Mutating a nanobody against a PqqD family protein

The surface this nanobody covers has two parts: a sheet of strands bearing leucines and tyrosines, and a neighbouring set of helices that mixes nonpolar and charged side chains. It belongs to our target, a PqqD family protein from a Xanthomonadales bacterium. Every structure here is computed, and every change in binding reflects a model's judgement of the interface, with nothing measured.

The target sequence, which may be one domain of the protein: MYQINPKVLKTPVEDGKILLLEPKTGMYYELDETSCHIFQLLSQGETSESIVQKLVENYDVSNHQAEEDYQLFLQQLIEKNIVFEG

The starting nanobody: QVQLVESGGGLVQAGGSLRLSCAASGRTSDIQVMGWFRQAQGKEREFVATIILSNGRTYYTNSVKGRFTISRDDATNTVYLQMNSLKPEDTAIYYCAAWNIVVLRAGKKGSSYNYWGQGTQVTVSS

Predicted complex (target, then binder):
Amino acid sequence: MYQINPKVLKTPVEDGKILLLEPKTGMYYELDETSCHIFQLLSQGETSESIVQKLVENYDVSNHQAEEDYQLFLQQLIEKNIVFEG
Amino acid sequence: QVQLVESGGGLVQAGGSLRLSCAASGRTSDIQVMGWFRQAQGKEREFVATIILSNGRTYYTNSVKGRFTISRDDATNTVYLQMNSLKPEDTAIYYCAAWNIVVLRAGKKGSSYNYWGQGTQVTVSS
Repeated sequence: MYQINPKVLKTPVEDGKILLLEPKTGMYYELDETSCHIFQLLSQGETSESIVQKLVENYDVSNHQAEEDYQLFLQQLIEKNIVFEG
Repeated sequence: QVQLVESGGGLVQAGGSLRLSCAASGRTSDIQVMGWFRQAQGKEREFVATIILSNGRTYYTNSVKGRFTISRDDATNTVYLQMNSLKPEDTAIYYCAAWNIVVLRAGKKGSSYNYWGQGTQVTVSS
């Protein structure tokens, strides 16, 4: 189960995007609309399996493609200290 | 290849003011954010203030809000930190930094890069 780092600052910006600030590193990250949706599901405690299924349902992608896209995105969130397993 | 040169540090009495400058040179077209960090002796480096270059939006750590102001001179690629009402707790090496906003998308790995100056000492005596 993954959790959002509570120290990360979130600011909505234009076009349904979110700007994140990781205050320890000073790095800014921008999430597009799809990535915001995944991020919200993670913050709600959804499992990886459930998130992938919702991507398939909402974005007209194959299960295989949704899994690959999700795993790459999740790894980036972990590497950047935005999300942790816990 | 971005070079950052800080200036303006020094010794000042509590209640005083200093203005730090950071001049950016090189391939600055890729830089989207500039800002300041500080590191007091024996402590981890901490975020102080940032400015997003495209729209001027600023953000400050809580301990400096109302006392410090970050600003930018677009003509010279120079960012300033005006530090007012200085306290001994503000004593630190202050670093200028510049970086990109990393876009995180499902299915793509975002590119990140950052640049740091060598730091300038600010010492606030009681």

Residues are numbered sequentially along each chain, without an antibody numbering scheme. At the start, the binder's CDR1, CDR2 and framework lie against the target's strands and an adjoining loop. Its long CDR3 pairs backbone to backbone with target Y28 and E30, then reaches the helices at target S35, D69 and Q76. Each mutant is made from the working design, the best so far, and compared with it.

Does I52->R make this binder stickier in the model? Binder I52, in CDR2, only grazes target L19.

Result: No, it is predicted to be less sticky, and we keep isoleucine. The arginine makes fuller contact with L19 but finds no polar partner. Placing an unpaired charge beside a leucine probably costs more than the contact returns.

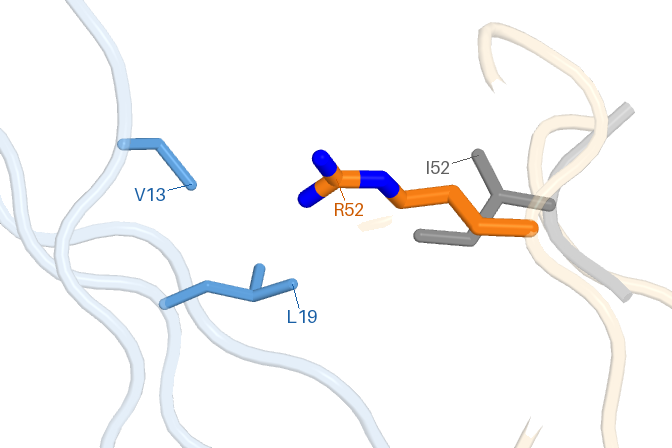
I52->R near target V13 and L19, with the old side chain in gray, the new one in orange and the target's residues in blue. Throughout, dashed lines are the polar contacts of just the one model drawn; the text follows the consensus of the predictions, so the two can differ.

Does Y59->R hurt predicted binding? Binder Y59, also in CDR2, rests on L9 and L21 of the target's strands.

Result: Yes, it hurts, so tyrosine stays. Arginine still reaches both leucines and adds a hydrogen bond to target T11. A flat ring likely covers this greasy patch better than a flexible, charged chain, even one with an extra hydrogen bond.

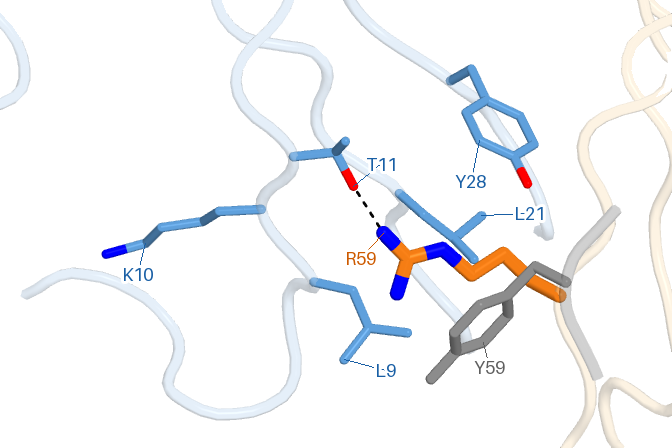
Y59->R among target L9, T11, L21 and Y28.

What do Y59->F, L104->F, A106->M and G110->R together do to the modelled strength of the complex? Binder Y59 covers the two leucines. In CDR3, L104 sits among target Y29, L31, F73 and Q76, A106 touches target D69, and the backbone of G110 bonds to Q76.

Result: They weaken it greatly in the prediction and are dropped. The model cannot place this mutant with confidence. Three larger CDR3 side chains may crowd the helices, but no single mutation can be blamed.

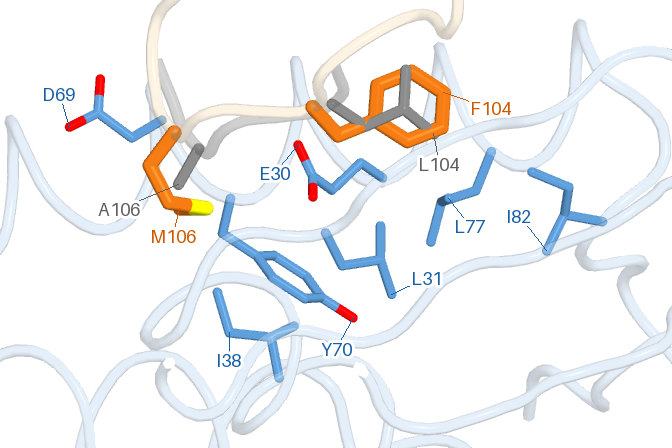
L104->F and A106->M near target L31, I38, D69 and L77.

Can you tell me whether the I101->Y mutant is predicted to bind more tightly or more loosely? Binder I101, in CDR3, nestles against target L19, Y28 and Y29.

Result: Much more loosely, so isoleucine remains. The tyrosine keeps L19 and Y28 but trades Y29 for target E30, while binder F47 picks up target P23. The site may favor a compact branched residue, which also suits the extended backbone needed for strand pairing.

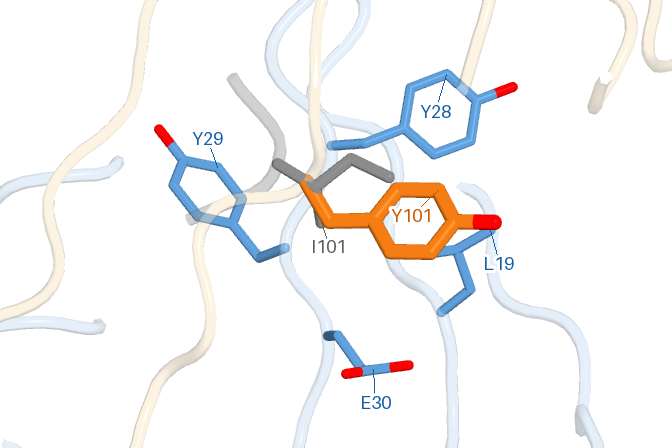
I101->Y against target L19, Y28, Y29 and E30.

Imagine a version that differs by N100->L, I101->L, V102->R and L104->S. How would its predicted affinity compare? In this CDR3 stretch, N100 brushes target M27 and Y28, I101 and V102 both touch target Y29, and L104 lies between strand and helix. The backbones of V102 and L104 pair with the target's strand.

Result: Far lower predicted affinity, and the mutant is set aside. No reliable placement emerges. Turning two nonpolar contact residues polar is a plausible cause, though the four effects cannot be separated.

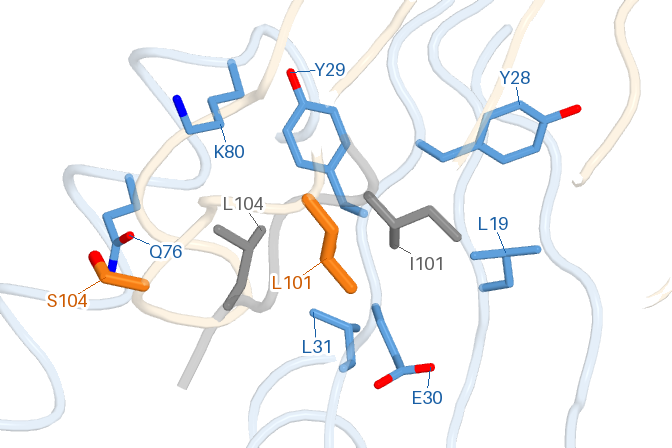
L104->S and I101->L, with the mutant laid onto the earlier design's pose, near target L19, Y28, Y29 and L31.

If you tried A106->W, what would you expect for binding? Binder A106 touches target D69, and its backbone bonds to target S35.

Result: Essentially no predicted change, so alanine stays. Tryptophan keeps the S35 bond and spreads over the target's T34, I38, L55, Y59, V61, A66, D69 and F73, with small contact shifts elsewhere. There seems to be room here, but the contacts do not explain why filling it brings no gain.

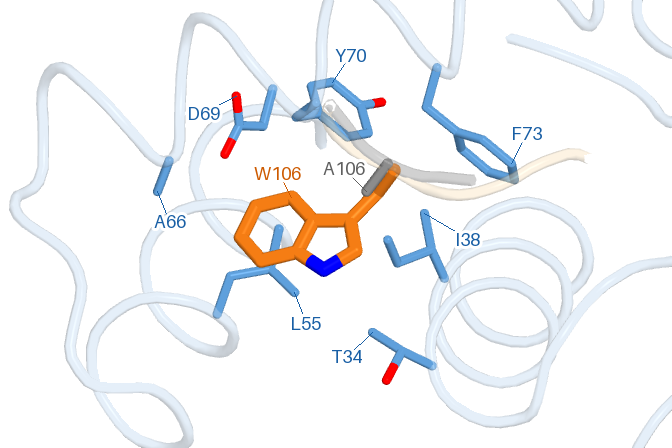
A106->W among target T34, I38, L55, A66, D69 and F73.

Does V102->A make the binder stickier in the model? Binder V102 lies against target Y29, and its backbone bonds to target Y28 and E30.

Result: No, it is predicted to be less sticky, and valine is retained. Alanine preserves those contacts, although binder A106 loses touch with target D69. Valine's branched side chain probably buries more surface and holds the strand shape better.

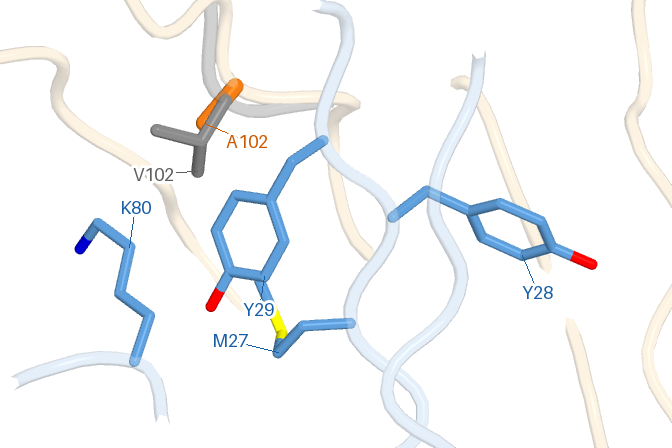
V102->A beside target M27, Y28, Y29 and K80.

Does combining I101->S, V102->M, G107->K and K108->Y hurt predicted binding? Binder I101 and V102 lie along the target's strand, while the backbones of G107 and K108 bond to target D69 and Q76, respectively.

Result: Yes, it hurts badly, and none is kept. The model finds no convincing arrangement for the pair. Disturbing CDR3 at both the strand and the helices may be too much, but we cannot apportion the loss.

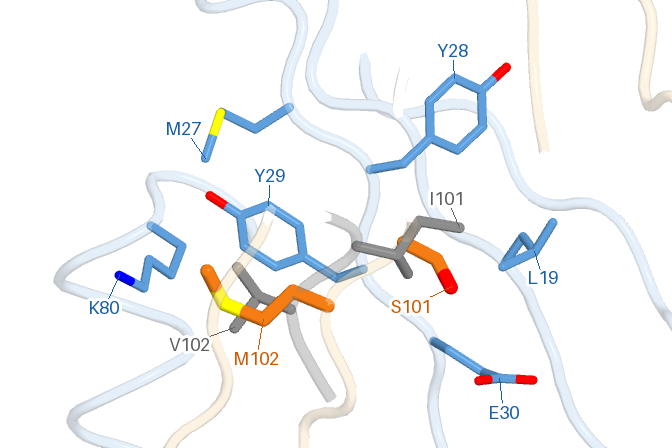
V102->M and I101->S near target L19, Y28, Y29 and E30.

What does G107->M alone do to the modelled strength of the complex? Binder G107 makes a backbone-to-backbone hydrogen bond with target D69.

Result: It weakens the predicted complex greatly, so glycine stays. This one mutation leaves the binder's position uncertain. Glycine can approach a helix closely and adopt backbone angles that strain other residues, and the loop may need either ability here.

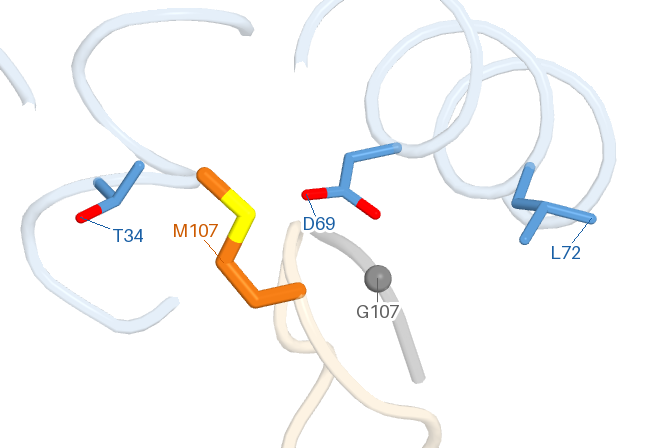
G107->M near target T34, D69 and L72.

Would you say the I52->T mutant is predicted to bind more tightly or more loosely? Recall that binder I52 makes only glancing contact with target L19.

Result: Much more loosely, and we leave I52 in place. Threonine makes no lasting contact with the target, yet so small a lost contact hardly explains the drop. Since arginine also falls short, a nonpolar residue here may help support the binding loops.

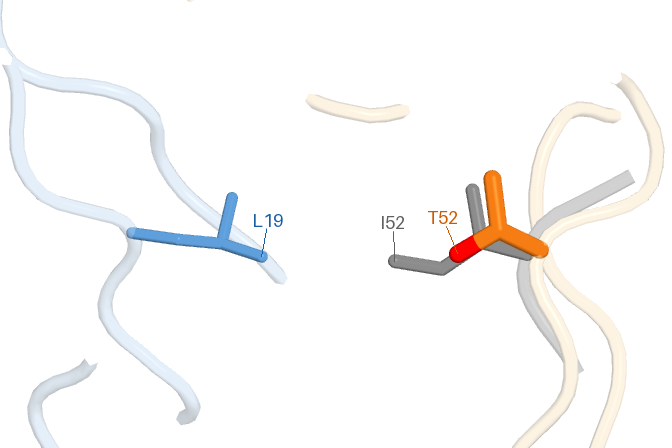
I52->T beside target L19.

Picture a version that differs only by S112->D. How would its predicted affinity compare? Binder S112, late in CDR3, just brushes target M27.

Result: Lower predicted affinity, so the working design is unchanged. Aspartate forms a salt bridge with target K80, which by itself would suggest a gain. Perhaps this short side chain reaches the lysine only with strain, or gives up too much water in doing so.

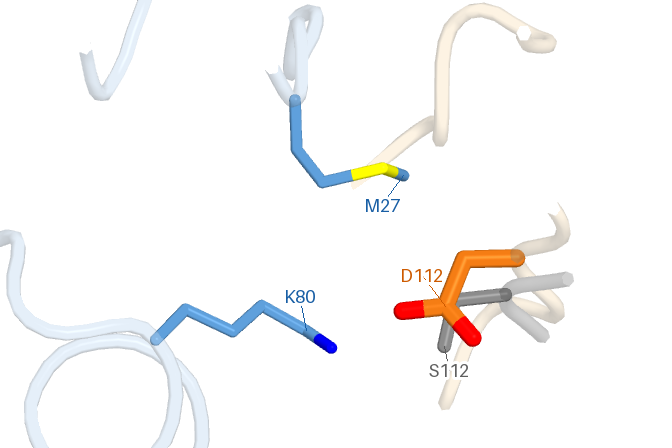
S112->D near target M27 and K80.

If you tried Y59->M, what would you anticipate? Binder Y59 still covers target L9 and L21.

Result: A predicted decline, and tyrosine stays. Methionine touches both leucines and target T11, and binder F47 gains target P23. With an uncharged replacement faring worse as well as a charged one, the likely common factor is loss of the rigid ring.

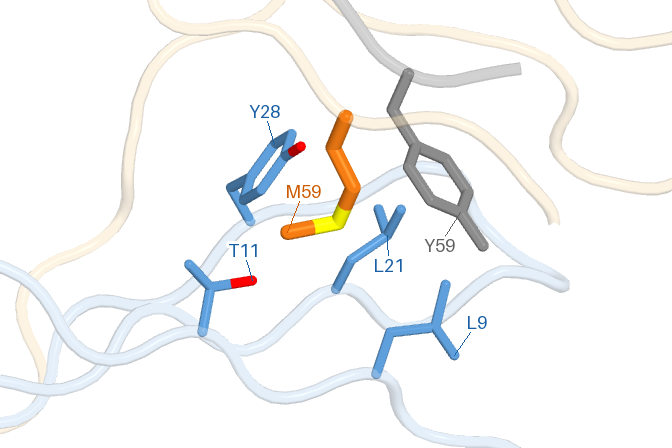
Y59->M among target L9, T11, L21 and Y28.

Does S112->E make the binder stickier in the model? Again we replace the serine that lightly touches target M27.

Result: Yes, it is predicted to be stickier, and this becomes the working design. Glutamate forms a salt bridge with target K80. Elsewhere, binder F47 gains target T25, binder Y59 gains target P23, and binder W99 slips off target G26. Aspartate has the same charge and partner, so glutamate's extra carbon probably allows a more relaxed pairing.

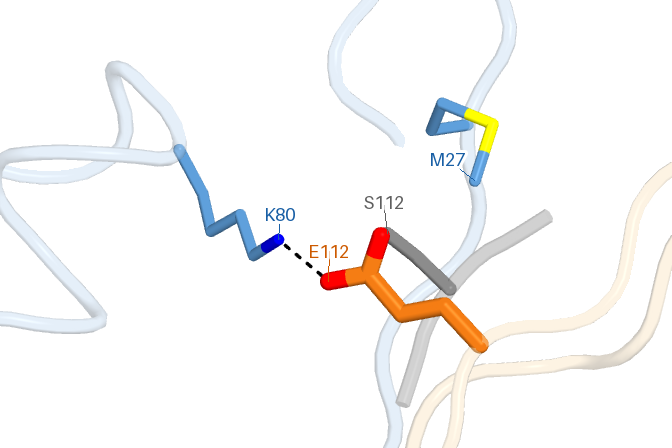
S112->E near target M27 and K80.

Does W99->Y hurt predicted binding? In the working design, this CDR3 tryptophan leans on target M27.

Result: No, it helps, and the mutation is carried forward. Tyrosine keeps M27 and hydrogen-bonds to the backbone of target G26, though binder F47 loses target T25. The starting tryptophan also bonded to G26, so the smaller ring and its hydroxyl may restore that link in a better-fitting form.

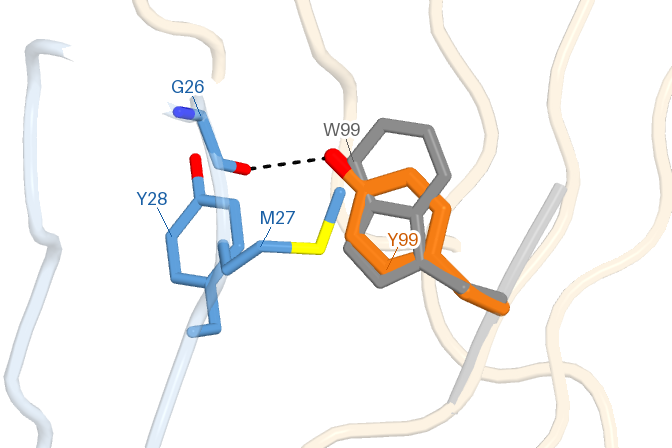
W99->Y beside target G26, M27 and Y28.

What do T50->L, Y59->L, R105->W and G107->N do to the modelled strength of the complex? In CDR2, T50 touches and hydrogen-bonds to target Y28, and Y59 covers target L9, L21 and P23. In CDR3, the backbones of R105 and G107 bond to target Q76 and D69, respectively.

Result: They weaken it sharply in the prediction and are discarded. The model settles on no dependable complex. Losing the glycine or the tyrosine ring would fit the earlier single mutants, but this one isolates neither.

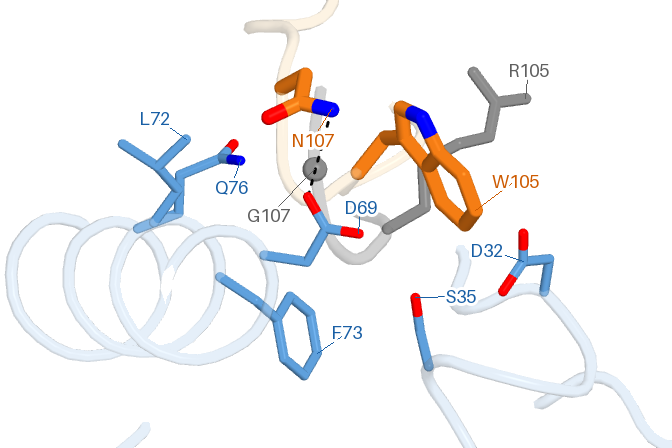
R105->W and G107->N near target D32, S35, D69 and Q76.

Can you tell me whether a mutant with V102->I, A106->P, G110->P and N114->L is predicted to bind more tightly or more loosely? All four lie in CDR3. V102 pairs with the target's strand, A106 touches target D69, G110 bonds through its backbone to target Q76, and N114 has no consistent contact.

Result: More tightly, and all four enter the working design. Binder I102 keeps the strand pairing and target Y29, P106 meets target I38, D69 and F73, and P110 rests on Q76, while L114 stays clear. Binder L104 shifts from Q76 to target K80, and the backbone bonds from binder 105, 108 and 110 to Q76 disappear. The prolines may stiffen the loop in a useful shape, but the credit belongs to the set.

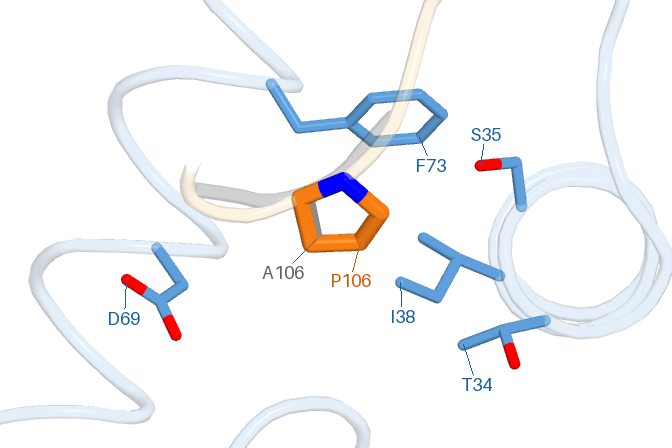
A106->P among target T34, S35, I38, D69 and F73.

Imagine a version that differs only by V33->L. How would its predicted affinity compare? Binder V33, in CDR1, touches target Y28.

Result: Comparable predicted affinity, so valine stays. Leucine also touches Y28, but binder T50 loses its contact and hydrogen bond with that ring. The larger side chain may simply exchange one contact for another.

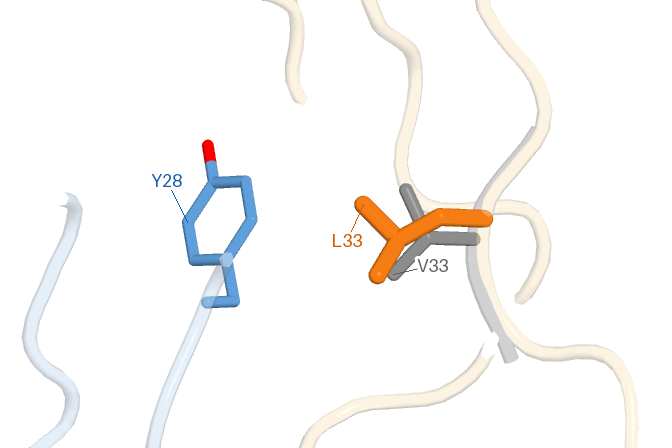
V33->L beside target Y28.

The best design overall carries W99->Y, V102->I, A106->P, G110->P, S112->E and N114->L, all in CDR3. It is predicted to bind far better than the starting nanobody, and its modelled interface is confident. In that model, binder R105 also forms a salt bridge with target D32, and binder I52 touches target Y28.

Its sequence: QVQLVESGGGLVQAGGSLRLSCAASGRTSDIQVMGWFRQAQGKEREFVATIILSNGRTYYTNSVKGRFTISRDDATNTVYLQMNSLKPEDTAIYYCAAYNIIVLRPGKKPSEYLYWGQGTQVTVSS

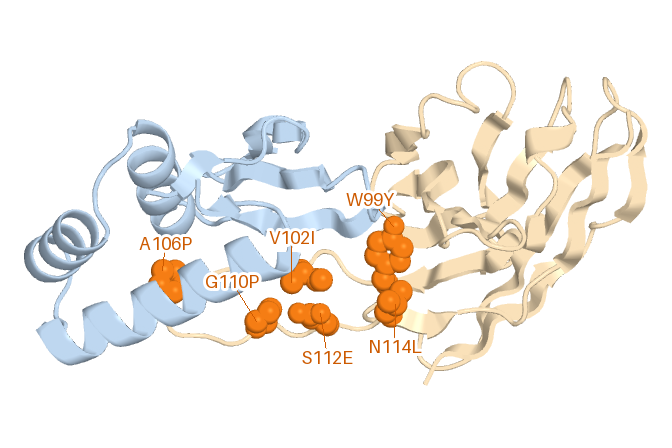
The whole final complex, with the target in pale blue, the binder in pale orange and the side chains that differ from the start as orange spheres.

So what does this target want from a binder? The predictions favor a CDR3 that pairs with the strand at target Y28 and E30, carrying branched nonpolar side chains at binder 101 and 102. Leucine at binder 104 bridges target Y29, L31 and F73, although it is never varied alone. Around that core, they favor tyrosine at binder 99 for the backbone of target G26, tyrosine at 59 over the target's leucines, isoleucine at 52 and glycine at 107. For target K80 they favor glutamate at binder 112 over the shorter aspartate. Prolines at binder 106 and 110 suit the helices as part of a combination.

The predictions argue against polar residues at binder 52, flexible chains at 59, a bulky ring at 101, trimming 102 and replacing the glycine at 107. Extra bulk at 33 or 106 earns nothing on its own. Added contacts, even a salt bridge, seem to raise predicted affinity only when the side chain's length and shape suit the site.